# Side-chain replacements in a minibinder against a helix-turn-helix regulator

The target was a helix-turn-helix transcriptional regulator from Alphaproteobacteria.

Target sequence: METETAVKRLSAIAQDARLEVFRTLVKAGPEGMAAGDIARHLSTAANTLSAQLLVLSNAGLVRARRDGRSIIYAINYAAMRDLLVFLTEDCCGGRAEMCAPLAAIAARCCAPDTTTTTTTKGVPDEAPARSRRRR

Starting binder sequence: SDVDAAYDLFLVLLELTKRNASKEEIRAVARKIKRILDRYVDEYADDEDFMDFYDSYSAAIEEQAQ

Here is the predicted structure of the unmutated complex.
């Protein structure tokens, strides 16, 4: 990752409201959320939220997709990983205990689906029977 | 053109901005989106998803169209 890209991404989340939007999308997971739903969740005016999402999108930290007449935003997980790697790749003079919490988080996030499906690394499979809700 | 084109053009606008496309190219796409939204806002005033999009983005699109 180029330093300029890293600075752009850090700058995009270096503001309280934008960081809150970013964290909301992290919690929403790969499916993401529509901008209107994020605005209602955070009690933020629609045009204010859209400006924040545009900053995050321009930095490459979130992706937008069309779903009918909605725009759905989700975290760009590859971009988030690249930024964390850039910040930590020469971490602490090799002192593993300084980086252990990051390694533990990465193992949980990057593990193939935590449901007991066949271990096919990097490819999540269907969730178990929590599907009484329809979408 | 049909109202759904505004959504596809909006995704194009996001990509152009991310790639640091020229100001002229960004403005041209923003102007296309603005024309579509202005043409259809009255017809789609009862469509909740369209109005969420319009309320979220119309001011930013108009600014980039200048």
């Amino acid at each position: 990752m180029e330093t300029e890209t890293a600075v752009k991404r850090l700058s995009a989340i270096a503001q309280d409201a934008r960081l809150e939007v970013f964290r909301t999308l992290v919690k929403a997971g790969p499916e993401g959320m529509a901008a209107g739903d994020i605005a209602r969740h955070l009690s933020t005016a629609a045009n204010t939220l859209s400006a924040q999402l545009l900053v995050l999108s321009n930095a490459g930290l979130v992706r937008a997709r069309r779903d009918g007449r909605s725009i759905i935003y989700a975290i760009n997980y590859a971009a988030m990983r690249d930024l964390l790697v850039f910040l930590t790749e020469d971490c602490c003079g090799g002192r593993a205990e300084m980086c252990a919490p990051l390694a533990a988080i990465a193992a949980r996030c990057c593990a193939p689906d935590t449901t007991t499906t066949t271990t096919t690394k990097g490819v999540p499979d269907e969730a178990p029977a929590r599907s009484r809700r329809r979408r | 053109s049909d109202v759904d084109a505004a959504y596809d053009l909006f995704l194009v606008l996001l990509e152009l901005t991310k790639r640091n496309a020229s100001k002229e190219e960004i403005r041209a796409v923003a102007r296309k989106i603005k024309r579509i939204l202005d043409r259809y806002v009255d017809e789609y005033a009862d469509d909740e998803d369209f109005m969420d999009f319009y309320d979220s983005y119309s001011a930013a699109i108009e600014e980039q169209a200048q």

All structures and outcomes described here were computed rather than measured, and remain unverified predictions.

## Trial 1: F53S and D55Y

Relative to the parent, meaning the best design so far, F53S and D55Y made the design a far poorer predicted binder. In the binder's third helix, Phe53 had rested against target Ile71, while Asp55 had only grazed target Ala46 and Asn47. The variant could not be placed reliably on the target. Serine may have left Ile71 without hydrophobic cover, although Tyr55 could also have contributed. The starting design remained the parent.

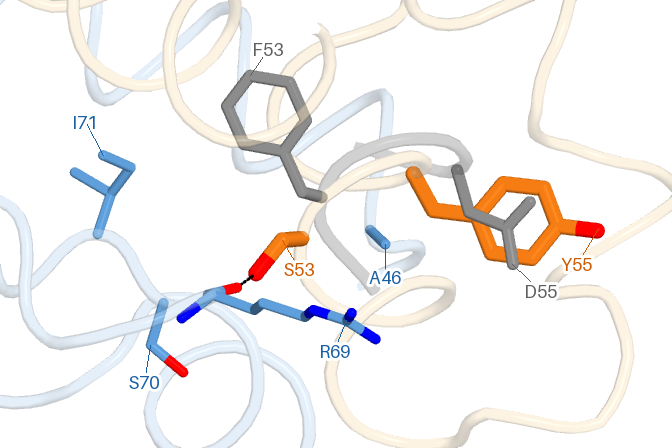
F53S and D55Y, with old side chains in gray, new ones in orange, and target Ala46, Arg69, Ser70 and Ile71 in blue. These views use one predicted model apiece and draw its polar contacts as dashes; only those that persist from model to model count as bonds in the text.

## Trial 2: L11E and S56Y

Consider L11E and S56Y, which greatly worsened modelled binding. Leu11, in the binder's first helix, had lain along the target strand from Ala64 to Arg66, and binder Ser56 had shared a backbone hydrogen bond with target Ser50. No dependable complex emerged. Burying a charge at position 11 or crowding the interface at position 56 could each explain the loss, and neither replacement was kept.

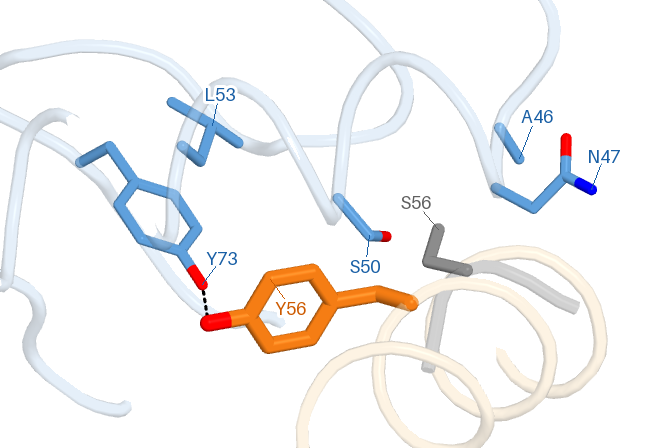
S56Y with target Ala46, Asn47, Ser50, Leu53 and Tyr73.

## Trial 3: K18R and N20G

Here K18R and N20G kept predicted binding about steady. Binder Lys18 had skimmed target Lys8, Ser57, Asn58 and Gly60, whereas arginine settled against Gly60. In a binder loop, glycine gave up Asn20's faint contact with target Lys8. These peripheral changes apparently mattered little or offset each other, and the parent stayed.

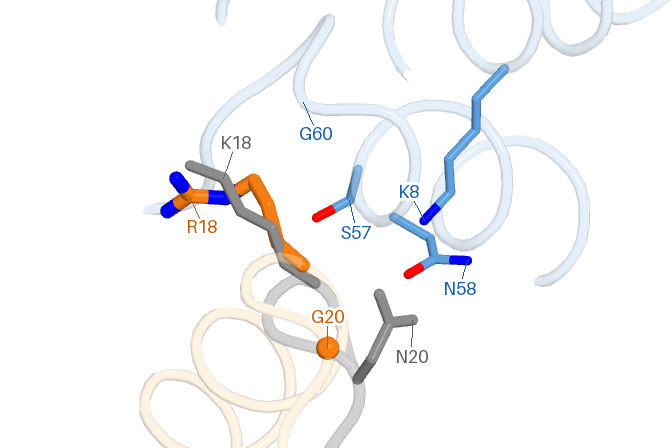
K18R and N20G with target Lys8, Ser57, Asn58 and Gly60.

## Trial 4: Y7A and F10W

Predicted affinity after Y7A and F10W was essentially unchanged. Binder Tyr7 had nestled among target Arg66, Arg69, Ser70 and Ile71, hydrogen-bonding to the Arg69 backbone. Alanine retained only the packing against the arginines. At binder position 10, tryptophan preserved phenylalanine's contact with Ile71 and added a hydrogen bond to target Tyr73.

Elsewhere, binder Val3, Asp8 and Tyr57 gained packing against target Arg69, Arg66 and Tyr73, respectively, while binder Asp4 lost its packing against Arg66. The gains may have compensated for the missing tyrosine ring. The pair was not carried forward.

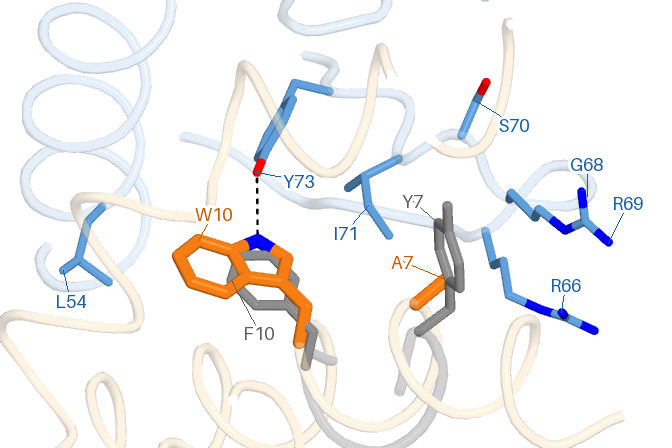
Y7A and F10W with target residues including Arg66, Arg69, Ile71 and Tyr73.

## Trial 5: Y7Q and D55Y

Once Y7Q and D55Y were made, the binder was expected to grip the target far more loosely than the parent. No trustworthy arrangement was found, and the variant was dropped. Glutamine could offer hydrogen bonds but lacked the flat ring that Tyr7 had laid against the target's Arg69 loop. However, D55Y had also been part of trial 1, so either replacement could have been responsible.

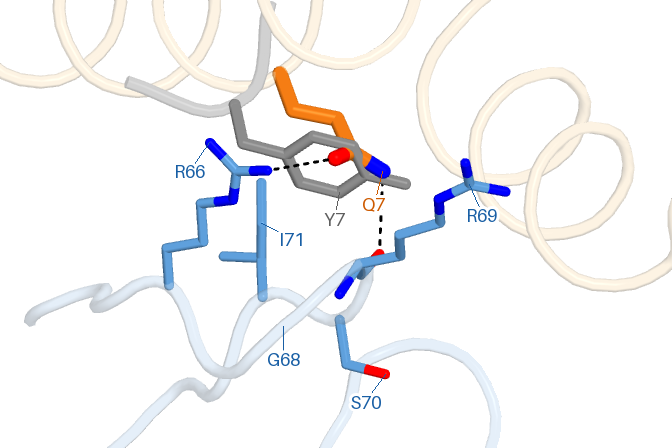
Y7Q with target Arg66, Gly68, Arg69, Ser70 and Ile71.

## Trial 6: D4A and F53I

With D4A and F53I, the modelled association seemed to deteriorate sharply, leaving the binder's position uncertain. Binder Asp4 had formed salt bridges with target Arg66 and Arg69, which alanine could not supply. Isoleucine kept position 53 hydrophobic, but its branched shape may have met target Ile71 less well than a ring. The effects could not be separated, and the parent was retained.

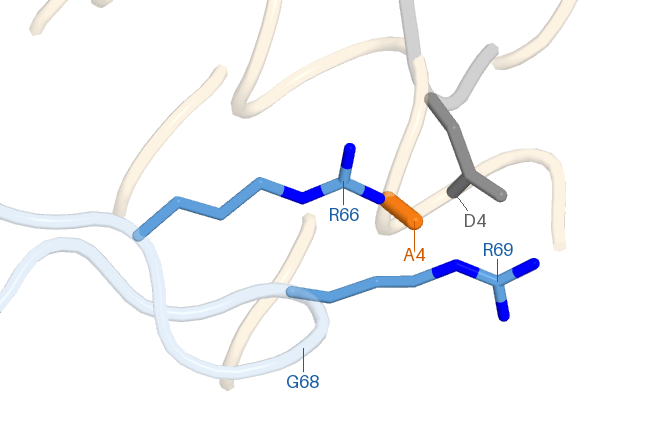
D4A, laid onto the parent's pose, with target Arg66, Gly68 and Arg69.

## Trial 7: Y7E and D49W

Compared with the parent, Y7E and D49W gave a much poorer predicted binder, with no credible docked structure. Binder Tyr7 and Asp49 had both leaned on target Arg69. Glutamate might have seemed a natural partner for that arginine, but it sacrificed the aromatic surface, while tryptophan exchanged a nearby negative charge for bulk. Either could have disturbed the fit, and both were discarded.

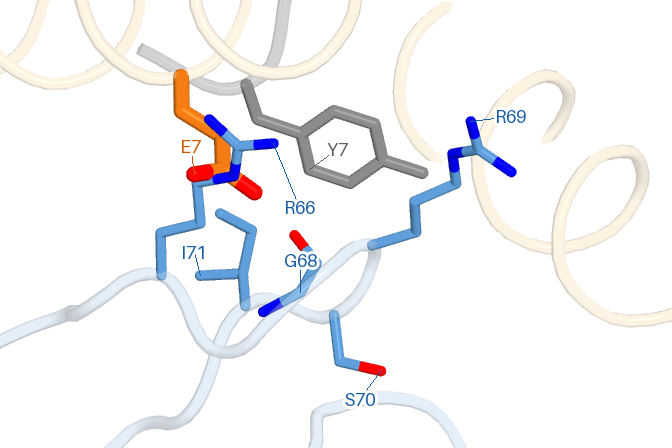
Y7E, superimposed on the parent's pose, with target Arg66, Arg69, Ser70 and Ile71.

## Trial 8: K18R and Q64F

Consider K18R and Q64F, which improved computed binding. Binder Arg18 pressed against target Asn58, which lysine had only brushed. Near the end of the binder's third helix, Gln64 had made no lasting contact, whereas phenylalanine reached target Leu54. Because K18R had brought no gain alongside N20G, this new hydrophobic contact was the likelier cause, although Q64F was never tested alone. This variant became the parent.

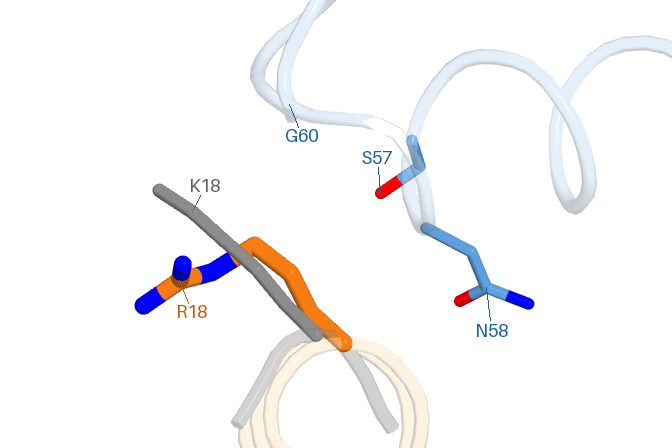
K18R with target Ser57, Asn58 and Gly60.

## Trial 9: D8W and F64L

Here D8W and F64L lowered predicted binding. Tryptophan lay against target Arg66 in place of binder Asp8's salt bridge, and the smaller Leu64 lost phenylalanine's hold on target Leu54. Binder Asp4 also lost its salt bridge to target Arg69, and binder Leu11 its packing against Arg66. Poorer charge pairing and shorter reach were both plausible causes. Neither replacement was adopted.

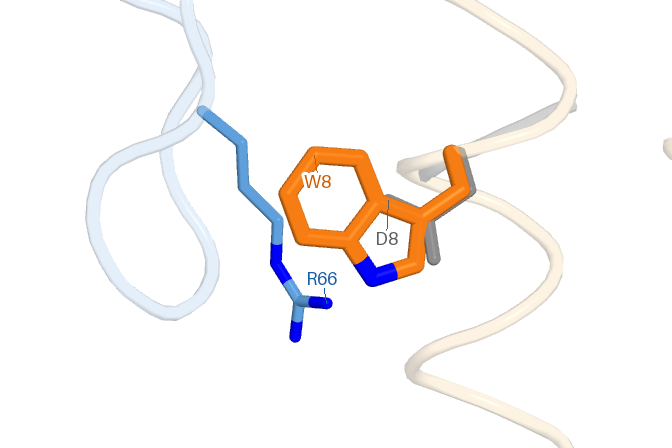
D8W with target Arg66.

## Trial 10: F10Q and R18L

Computed affinity after F10Q and R18L was greatly reduced, and the complex was too uncertain to interpret. Binder Phe10 had covered target Ile71, a nonpolar side chain probably ill suited to glutamine. Conversely, leucine put a nonpolar group where binder Arg18 had met the polar target Asn58. Either mismatch could have mattered, and the trial 8 design remained the parent.

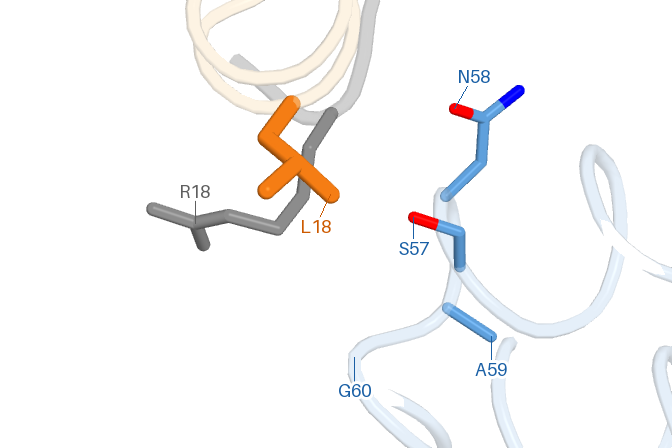
R18L, laid onto the parent's pose, with target Ser57, Asn58, Ala59 and Gly60.

## Trial 11: Y7F and R18M

Once Y7F and R18M were introduced, the binder was predicted to hold the target far more loosely than the parent. Phe7 still lay against target Arg66, Arg69 and Ile71 but, lacking the hydroxyl, lost the hydrogen bond to the Arg69 backbone. Met18 only grazed target Ser57, Asn58 and Gly60, giving up arginine's closer contact with Asn58.

Farther away, binder Ala59 gained contact with target Asn47, but binder Tyr57 lost its packing against target Ser50 and its hydrogen bond to target Tyr73. Removing polar groups from the first helix may thus have shifted the third as well. The pair was rejected.

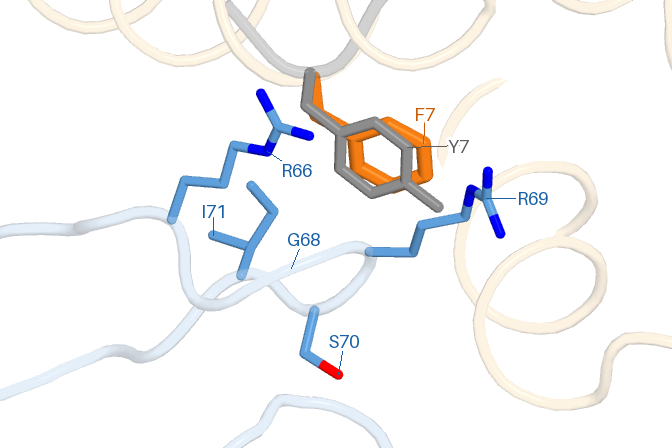
Y7F with target Arg66, Gly68, Arg69, Ser70 and Ile71.

## Trial 12: D8N and N20I

With D8N and N20I, the computed association seemed to deteriorate severely, and no reliable binding geometry remained. Asparagine resembled binder Asp8 in shape but lacked the charge for its salt bridge with target Arg66. Binder Asn20 had scarcely reached target Lys8, though isoleucine might have strained the binder's loop. Trial 9 had lost the same salt bridge with less harm, so the contacts did not fully explain this drop. The parent stayed.

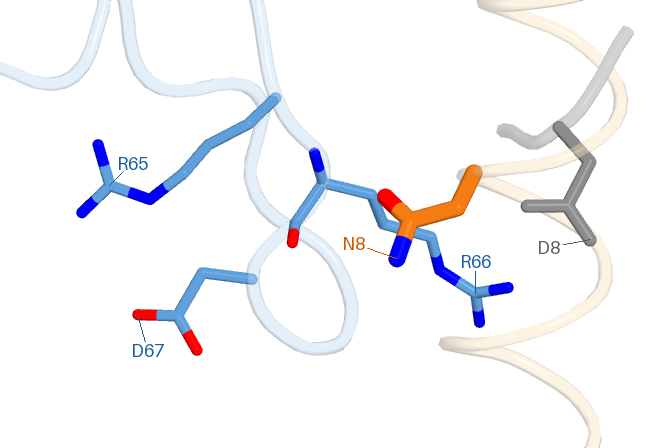
D8N, overlaid on the parent's pose, with target Arg65, Arg66 and Asp67.

## Trial 13: Y44Q and F53M

Relative to the parent, Y44Q and F53M produced a far weaker predicted binder that could not be positioned with confidence. Tyr44, in the binder's second helix, had rested against target Arg69, and binder Phe53 against target Ile71. Both replacements traded rigid rings for flexible chains, which may have supported that packing less well. Neither was kept.

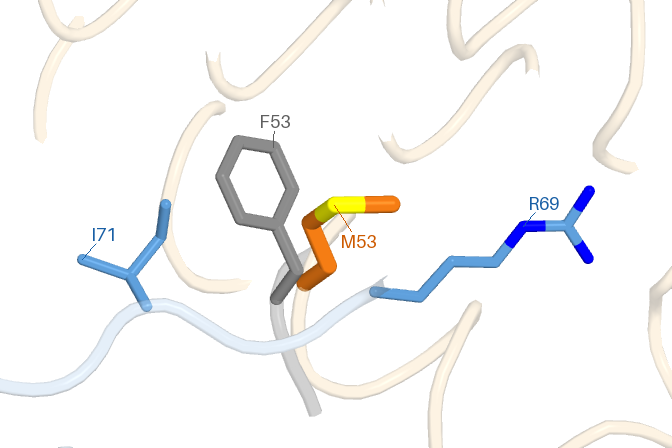
F53M, laid onto the parent's pose, with target Arg69 and Ile71.

## Trial 14: A59E and A60L

Consider A59E and A60L, which greatly improved predicted binding. Neither of these alanines in the binder's third helix had made steady contact. Glu59 now lay against target Asn47 and hydrogen-bonded to it, while Leu60 joined binder Phe64 on target Leu54. In the first helix, binder Tyr7, Leu11 and Leu14 gained packing against target Ser70, Ile71 and Tyr73, respectively.

The longer side chains apparently filled unused space with matching chemistry, polar against polar and hydrophobic against hydrophobic. Their separate contributions were unknown, and both passed into the new parent.

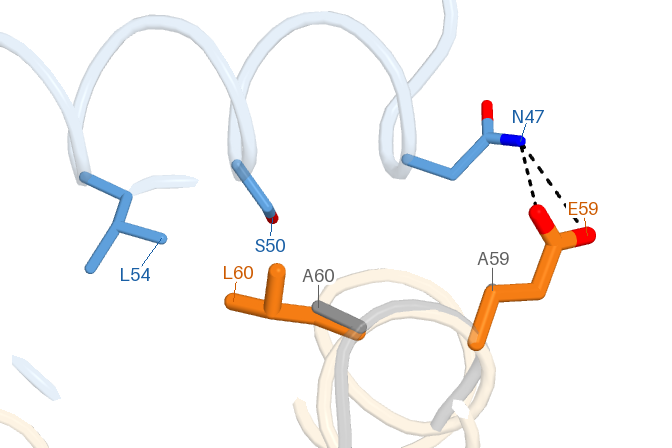
A59E and A60L with target Asn47, Ser50 and Leu54.

## Trial 15: Y7S and L14N

Here Y7S and L14N sharply lowered modelled binding, leaving no convincing placement on the target. Serine retained a hydroxyl but was probably too short to reproduce Tyr7's hydrogen bond to target Arg69 or its surrounding packing. Asparagine put a polar amide where binder Leu14 had met target Tyr73, another possible cost. Both were set aside.

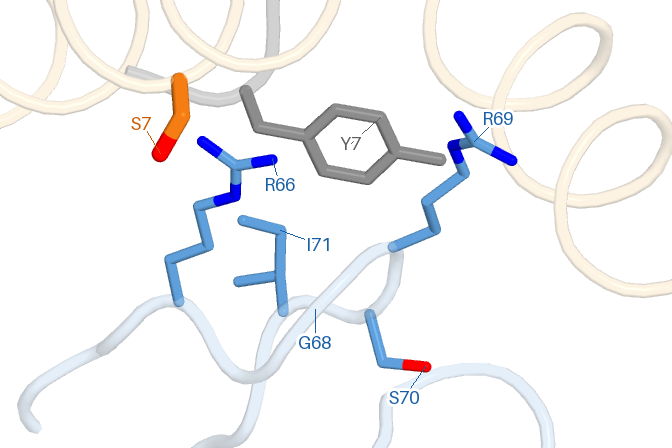
Y7S, superimposed on the parent's pose, with target Arg66, Arg69, Ser70 and Ile71.

## Trial 16: F10H and F53Q

Expected affinity after F10H and F53Q was much reduced, and the variant's contacts could not be established. Binder Phe10 and Phe53 had converged on target Ile71 from different helices. Making both more polar probably broke up this hydrophobic cluster, and the parent was retained.

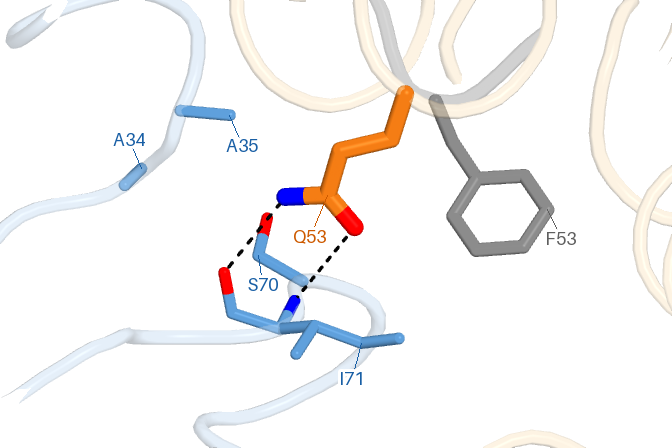
F53Q with target Ala34, Ala35, Ser70 and Ile71.

## The final design: K18R, A59E, A60L and Q64F

The design from trial 14 was the best overall and was predicted to bind far better than the starting design, with a confidently modelled interface.

Final binder sequence: SDVDAAYDLFLVLLELTRRNASKEEIRAVARKIKRILDRYVDEYADDEDFMDFYDSYSELIEEFAQ

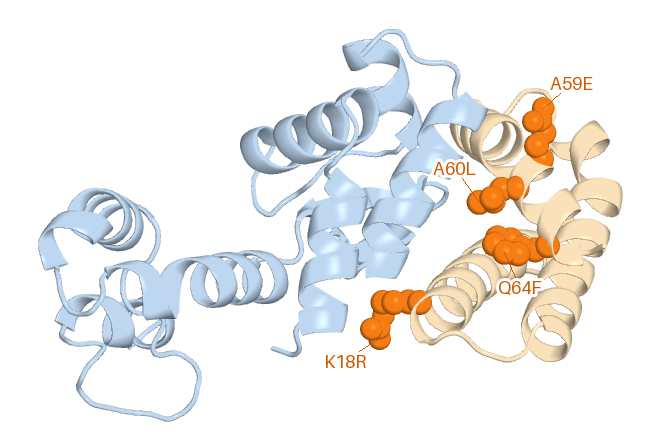
The whole final complex, with the target in pale blue, the binder in pale orange and the side chains that differ from the start as orange spheres.

## What this target wants from a binder

The predictions favored hydrophobic cover for the target's strands, with binder Phe10, Leu11, Phe53 and Tyr57 around target Ile71, and binder Leu14 against target Tyr73. Target Arg66 and Arg69 were best served by acidic binder residues at positions 4, 8, 47 and 49, together with tyrosines at 7 and 44. Tyr7 supplied both a ring and a hydrogen bond, and its loss was tolerated only when alanine came with F10W.

The predicted gains came along the target helix from Asn47 to Asn58. There the favored binder had glutamate at 59 to hydrogen-bond with target Asn47, large hydrophobic residues at 60 and 64 to cover target Leu54, and arginine at 18 against target Asn58.

Because all replacements came in pairs, lessons about single positions remained inferences. Within that limit, the predictions favored keeping Phe53 and avoiding polar residues at binder positions 10, 11 and 14, loss of charge at 4 and 8, nonpolar residues at 18, tyrosine at 55 and a smaller side chain at 64.